Q: The target is a DUF1018 domain-containing protein, possibly just one domain of it: MQIKATKSKCYYNRKRNSKRSSWSKSIIRREIVMSKRDSYAVFFALLKRMPGATKEDLVDQWTGGRTSSLKEMTDREYNQMISALRSQVDNLEEKKKARSAVLRQFQLYGIDTTDWDAVDRFCASPRIAGKAFRHLSIAELKTLRVKMLSIRNKAERVDEAKRRLEIAETQTKGQMPS

The starting design is a 65-residue minibinder: MSKSKEEILAEAWDEMQYPNGLYPDPKQNPLSYFIMKNYLRRQARKLGLSEEEFEALFERFLRSQ

This is the structural model for those sequences.
Amino acid sequence: MQIKATKSKCYYNRKRNSKRSSWSKSIIRREIVMSKRDSYAVFFALLKRMPGATKEDLVDQWTGGRTSSLKEMTDREYNQMISALRSQVDNLEEKKKARSAVLRQFQLYGIDTTDWDAVDRFCASPRIAGKAFRHLSIAELKTLRVKMLSIRNKAERVDEAKRRLEIAETQTKGQMPS
Amino acid sequence: MSKSKEEILAEAWDEMQYPNGLYPDPKQNPLSYFIMKNYLRRQARKLGLSEEEFEALFERFLRSQ
Repeated sequence: MQIKATKSKCYYNRKRNSKRSSWSKSIIRREIVMSKRDSYAVFFALLKRMPGATKEDLVDQWTGGRTSSLKEMTDREYNQMISALRSQVDNLEEKKKARSAVLRQFQLYGIDTTDWDAVDRFCASPRIAGKAFRHLSIAELKTLRVKMLSIRNKAERVDEAKRRLEIAETQTKGQMPS
Repeated sequence: MSKSKEEILAEAWDEMQYPNGLYPDPKQNPLSYFIMKNYLRRQARKLGLSEEEFEALFERFLRSQ
């Protein structure tokens, strides 16, 4: 049993009832795909954003082991691969933004965000998120950001109240007859 | 300097997940799984690990998620 990208591609197939207008799109897509396949710049721009990925592995995967050459891919294989790579890059950018927003809240709360073990331990506390920061989804990150704002606001109010008590005690001591 | 081959791979695993966040959740994202596994296989080969040794280490990293 394999958990290669081919399974997610097959599952995605039912989403759009895409049999509508497929023939007019086919004519237009042939012209667009021929223009794009005169240059593979889009693929290499995406690959540059995906450290650790190689052309050979990706092309081999999307052609089912038939080739590792971009020009030997069918138009359908190439377009499906590009769509998957674009979705991965877009998803990563969104997750990167969500992670940065949470890490800013952690930093403002006093966590050393250059120490990934400390970040994961803090985040794993049931009071915070109940799992390591590295495992949080985009939705969980957005929820945690809001939660951290609340935690920080409460802590600020407690600190403010403590400062007021200290000032009041100093003023009372200065006024008390001995 | 005295890092084991396993520690070097574990650092490579963390770099793919943390600095960029490019390949999160390889259990749930088949493209992340595919890219991470092939990248780490290449690193393991540079370290002289057999395919069997690599597969065992990769399964351990995956379980530790």

Where do they meet?

A: The binder's first helix faces target Arg99, Trp116, Asp120, Phe133 and Arg134. Its central loop lies by target Met50, Pro51, Leu92 and Lys95, and its second helix meets target Gly52, Ala53, Asp57, Leu58, Gln61 and Gln88. All structures and binding changes here are computed, not measured in a laboratory.

Q: What does Leu22→Tyr do in the binder's loop?

A: Predicted affinity rises, and this mutant becomes the current lead. Leucine touches target Met50, Pro51 and Leu92; tyrosine keeps only Pro51, which binder Met16 now also reaches. Aromatic rings often sit well against proline, though the contacts alone don't explain the gain.

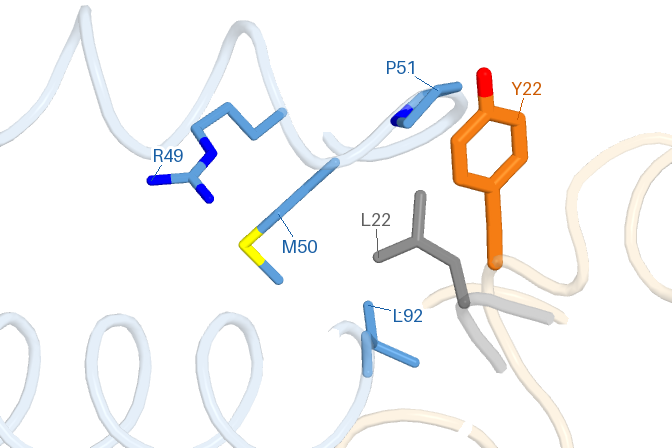
Leu22→Tyr beside target Met50, Pro51 and Leu92, with the old side chain gray, the new one orange and target residues blue. These views use one predicted model apiece and draw its polar contacts as dashes; the discussion ignores those that don't recur across predictions.

Q: And Asn38→Pro, in the second helix?

A: Predicted binding is much weaker. Either residue touches target Asp57, but binder Phe34 loses that neighbor, and binder Pro24 and Asp25 let go of target Lys95. Proline lacks the backbone hydrogen a helix needs, so it probably distorts this one.

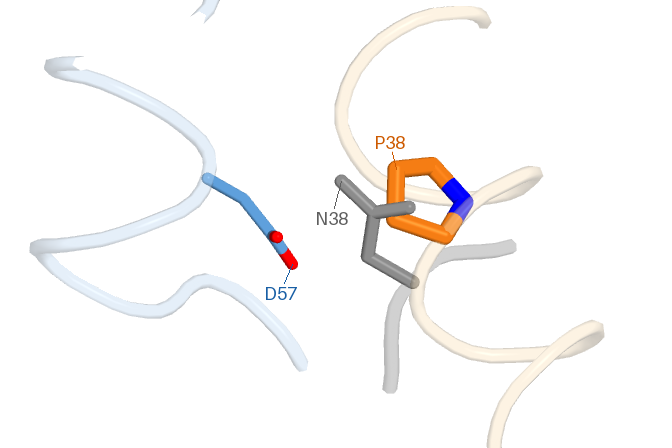
Asn38→Pro beside target Asp57.

Q: How does Leu31→Asn fare, earlier in that helix?

A: The modelled interface deteriorates sharply. Leucine rests against target Trp62 and Gln88, whereas asparagine hydrogen-bonds to the backbone of target Ala84. That bond seems a poor exchange for nonpolar contact with a tryptophan.

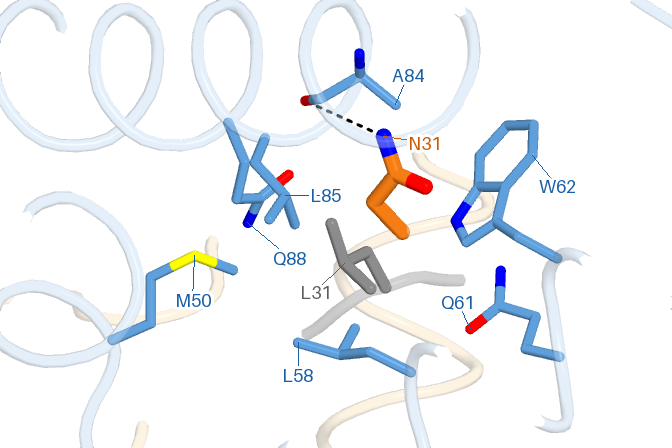
Leu31→Asn among target Trp62, Ala84 and Gln88.

Q: What about Gln17→Ala, in the first helix?

A: Predicted affinity is essentially unchanged, so the current lead stands. Glutamine's backbone hydrogen bond to target Arg99 goes, and alanine makes no lasting contact. The binder shifts, however, and its Tyr18 takes over that bond, which may compensate.

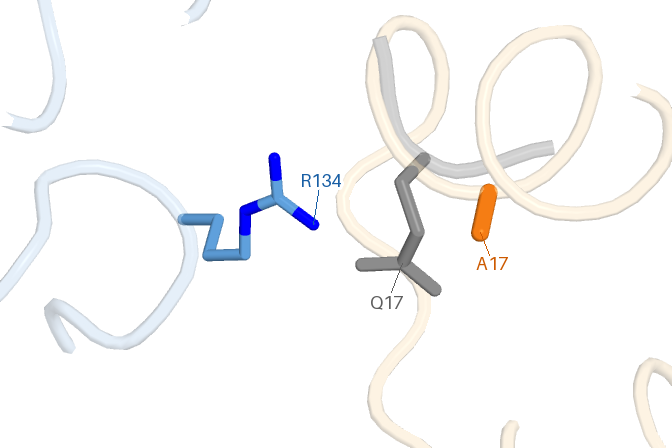
Gln17→Ala near target Arg134.

Q: And Tyr18→Glu, next door?

A: Predicted affinity falls. Tyrosine lies among target Trp116, Asp120, Phe133 and Arg134, hydrogen-bonding to Asp120 and Arg134. Glutamate only grazes target Arg99. It has no ring to offer this partly aromatic patch, and Asp120 may repel its charge.

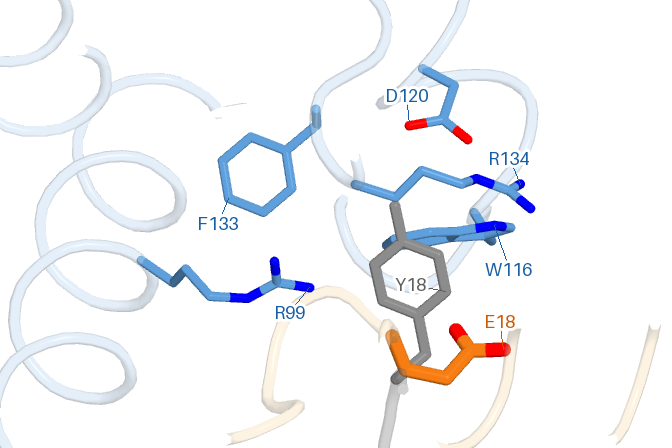
Tyr18→Glu with target Arg99, Trp116, Asp120, Phe133 and Arg134.

Q: What comes of Pro19→Gly, also in the first helix?

A: The modelled interface improves, and Gly19 joins Tyr22 in the current lead. Proline has no persistent target contact, and glycine merely brushes target Lys96. But the binder resettles: its Gln17 meets target Arg134, its Tyr18 backbone bonds to target Arg99, and its Asn20 reaches target Pro51, while some other contacts go. Removing proline's constraint plausibly allows this fit.

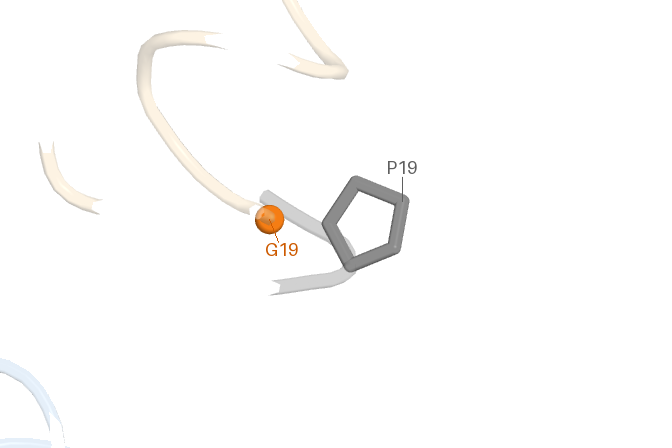
Pro19→Gly, with no target residue close enough to be drawn.

Q: What happens with Gly21→Tyr in the loop, together with Leu31→Ile?

A: Predicted binding is weaker. Glycine's backbone hydrogen bond to target Lys95 gives way to a tyrosine contact with target Lys96, and binder Tyr18 loses its packing against target Asp120. Isoleucine keeps leucine's neighbors, target Trp62, Ala84 and Gln88. That casts suspicion on the bulky tyrosine, although neither substitution is tested alone.

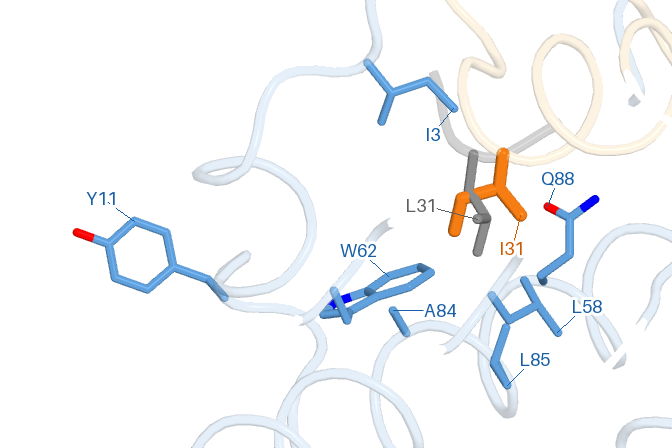
Leu31→Ile among target Trp62, Ala84 and Gln88.

Q: And Tyr33→Leu with Tyr39→Thr, both in the second helix?

A: Together they lower predicted affinity. Position 33 has no regular target contact with either side chain. At 39, a ring lying against target Gly52 is replaced by a hydrogen bond to that glycine's backbone. The binder moves, losing its Gln17 contact with target Arg134 and its Tyr18 bond to target Arg99. Either substitution could be responsible.

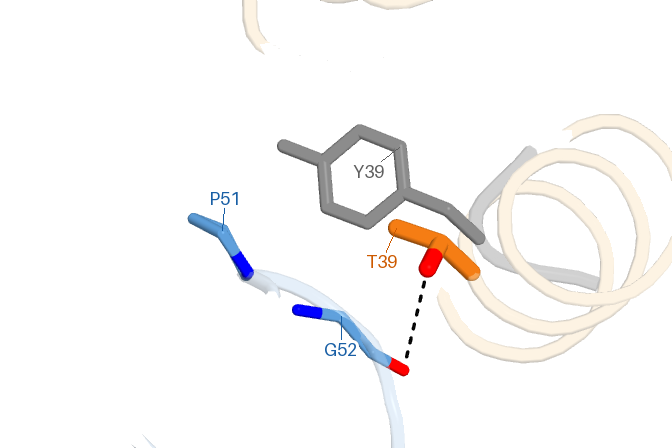
Tyr39→Thr beside target Pro51 and Gly52.

Q: How about Pro30→Lys, near the start of that helix?

A: Predicted binding stays about level, and the substitution is not kept. Proline only skims target Tyr12, and lysine finds no consistent partner, so there seems little at stake here.

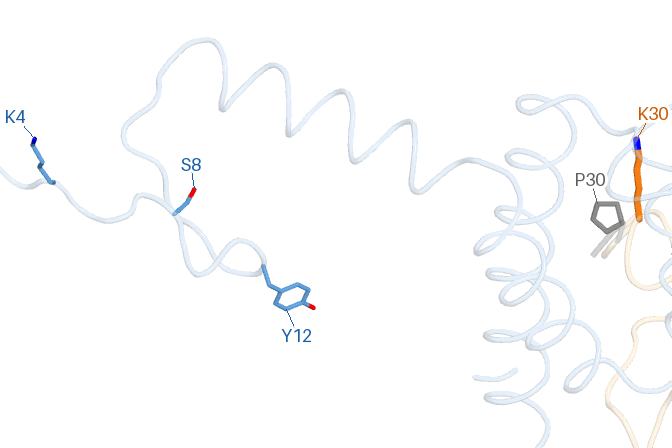
Pro30→Lys near target Lys4, Ser8 and Tyr12.

Q: What of Ile35→Ser and Arg42→Gln, farther along?

A: The modelled interface deteriorates. Isoleucine touches target Ala53 and Leu58; the smaller serine meets Gly52 and Ala53 but misses Leu58. Glutamine loses both arginine's salt bridge to target Asp57 and its hydrogen bond to the Gly52 backbone, and the binder shifts. Nonpolar contact and charge pairing go together, so their costs can't be separated.

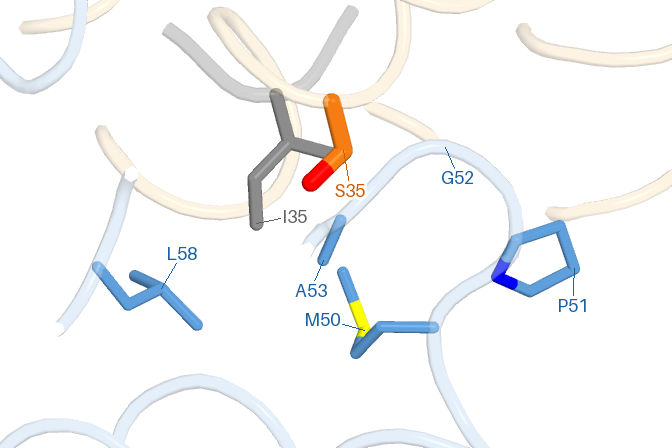
Ile35→Ser among target Gly52, Ala53 and Leu58.

Q: Back in the first helix, what do Tyr18→Arg and Asn20→Asp do?

A: Predicted affinity falls steeply. Arginine forms salt bridges with target Asp117 and Asp120, but gives up tyrosine's contact with target Trp116 and sits near the like-charged target Arg134. Position 20 leaves target Pro51 for Lys96 as the binder moves. Both substitutions may contribute, and the new salt bridges don't rescue the pair.

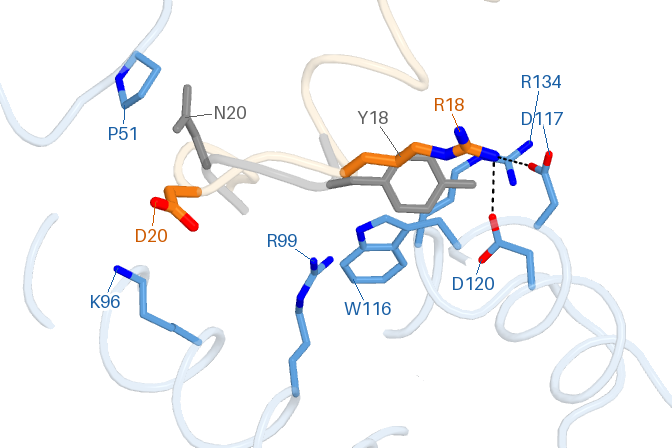
Tyr18→Arg and Asn20→Asp with target Pro51, Lys96, Trp116, Asp117, Asp120 and Arg134.

Q: What about Phe34→Trp, in the second helix?

A: There is little change in predicted affinity, so Phe34 stays. Both rings lie against target Asp57, Leu58 and Gln61. This surface appears to accommodate a larger aromatic without rewarding it.

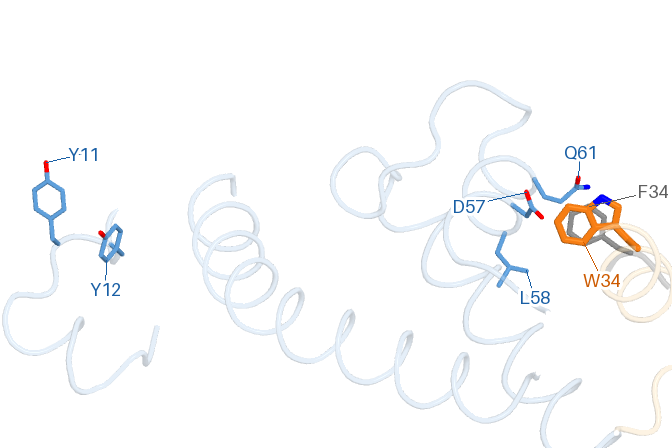
Phe34→Trp against target Asp57, Leu58 and Gln61.

Q: And Asn20→Val combined with Ile35→Asp?

A: Predicted binding is far weaker. In the current lead, Asn20 touches target Pro51, and Ile35 touches target Ala53 and Leu58. The mutant can't be placed reliably, so its contacts are unknown. Putting a charge against nonpolar residues is a plausible cause, but valine may share the blame.

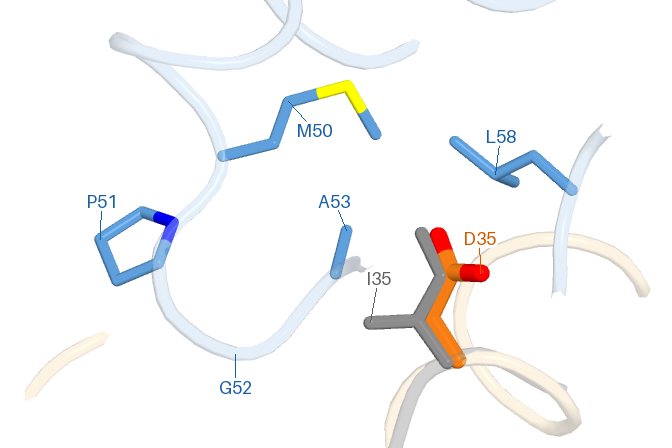
Ile35→Asp, laid onto the earlier design's pose, near target Ala53 and Leu58.

Q: How do Tyr22→Trp and Tyr33→Gln turn out?

A: Predicted affinity drops. In the current lead, Tyr22 touches target Pro51 and Leu92 and hydrogen-bonds to the Pro51 backbone. Tryptophan meets target Lys96 instead, and the binder shifts, losing first-helix contacts. The larger ring may not fit tyrosine's place. Position 33 still has no stable target contact, but an indirect effect remains possible.

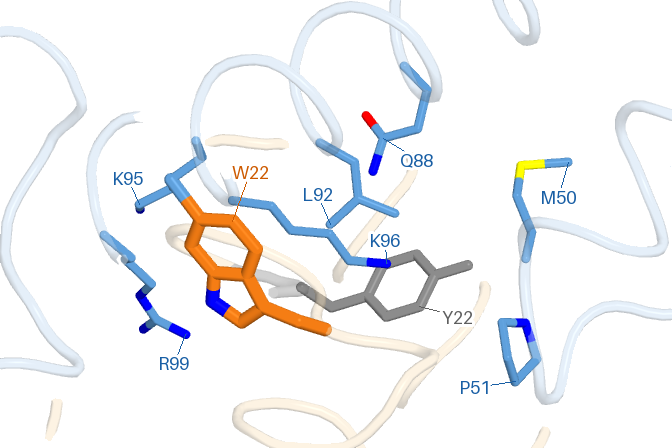
Tyr22→Trp with target Pro51, Leu92 and Lys96.

Q: What does Gly19→Glu do?

A: The modelled interface is about as good as before, and Gly19 stays. Glycine brushes target Lys96, while glutamate lightly touches both it and target Trp116. This suggests the earlier gain owes more to removing proline than to glycine itself.

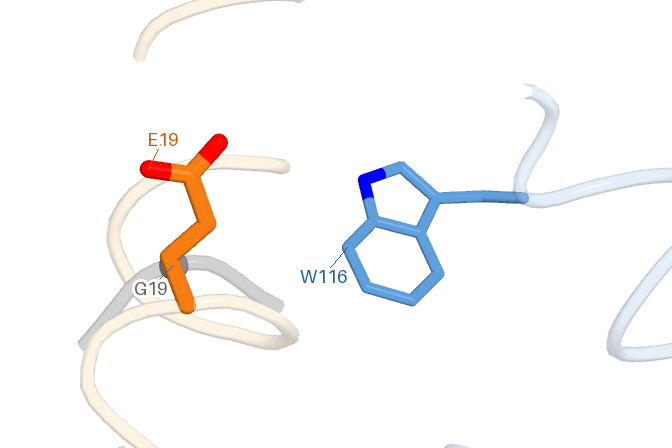
Gly19→Glu near target Trp116.

Q: And Ser32→Asp, in the second helix?

A: A large fall in predicted affinity follows. Serine has only a glancing contact with target Gln88, and aspartate hydrogen-bonds to it. Yet the binder shifts, losing the backbone bonds from its Tyr18 to target Arg99 and from its Gly21 to target Lys95. The larger, charged group may gain its bond at the expense of the wider fit.

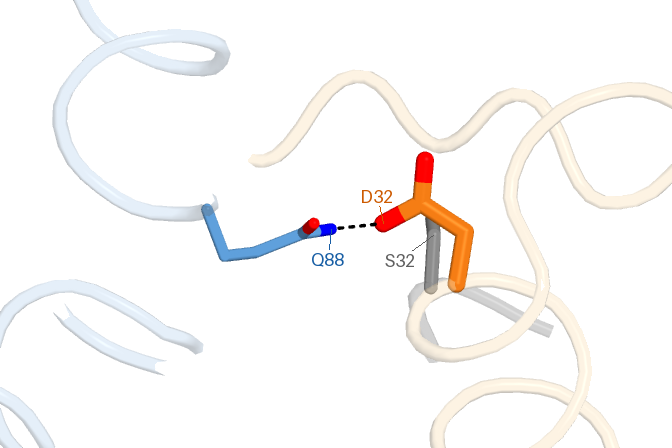
Ser32→Asp beside target Gln88.

Q: What about Gln17→Ile together with Tyr23→Asn in the loop?

A: Predicted binding is stronger, and the current lead takes on both. Isoleucine keeps the backbone bond to target Arg99 but loses glutamine's contact with target Arg134. Asparagine only grazes target Lys95, where tyrosine rests against it. Binder Tyr22 also loses its packing against target Pro51. These contacts don't explain the gain, and neither substitution can be credited alone.

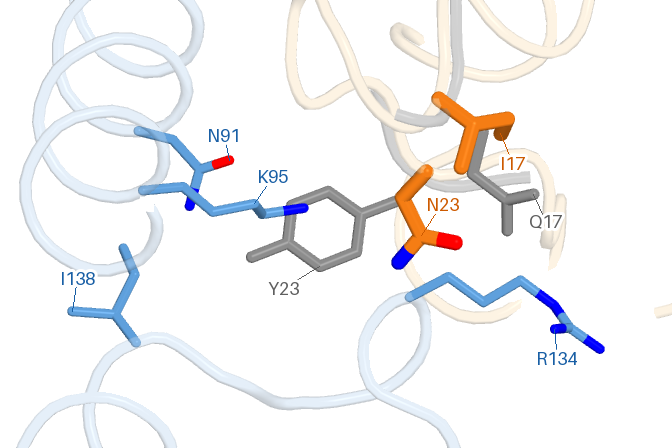
Gln17→Ile and Tyr23→Asn with target Asn91, Lys95, Arg134 and Ile138.

Q: And Gly21→Ala, in the loop?

A: Predicted affinity holds roughly steady, so Gly21 remains. The backbone hydrogen bond to target Lys95 is exchanged for packing against the same residue, apparently an even trade.

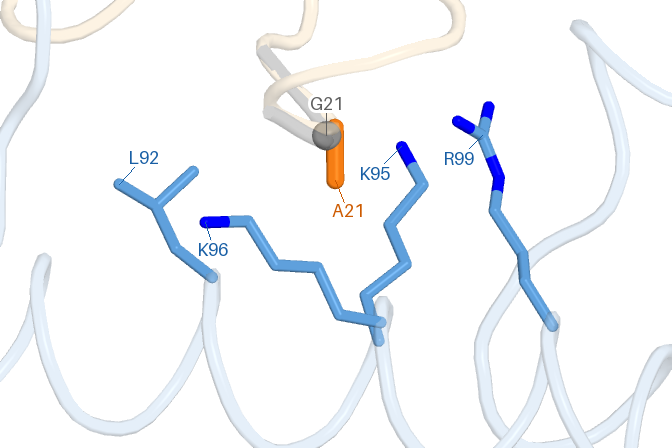
Gly21→Ala among target Leu92, Lys95, Lys96 and Arg99.

Q: Which design is best overall?

A: The one carrying Gln17→Ile, Pro19→Gly, Leu22→Tyr and Tyr23→Asn. Its predicted binding is far stronger than the starting design's, and its interface is modelled with confidence.

Its sequence is: MSKSKEEILAEAWDEMIYGNGYNPDPKQNPLSYFIMKNYLRRQARKLGLSEEEFEALFERFLRSQ

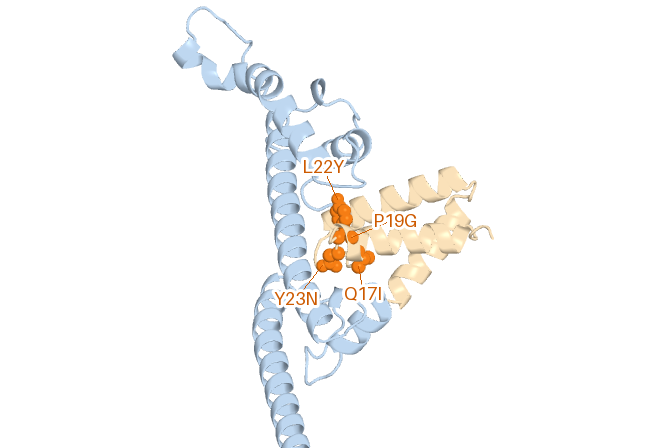
The whole final complex, with the target pale blue, the binder pale orange and side chains that differ from the start as orange spheres.

Q: So what does this target want from a binder?

A: The predictions favor tyrosine at binder position 18, its ring among target Trp116, Phe133 and Arg134 and its hydroxyl available to target Asp120. In and beside the loop, they favor something other than proline at 19, a small residue at 21 by target Lys95, and tyrosine at 22 by target Pro51 and Leu92. Ile17 and Asn23 are favored as a pair.

On the second helix, they favor leucine at 31 against target Trp62, serine at 32, and an aromatic at 34 against target Leu58. Ile35 by target Ala53, Tyr39 on target Gly52 and Arg42 paired with target Asp57 also look worth keeping, though that evidence comes from double mutants.

They disfavor proline at 38, asparagine at 31, aspartate at 32, and probably any charge at 18 or 35. Against this target, a new hydrogen bond or salt bridge tends not to make up for lost nonpolar contact or a disturbed fit.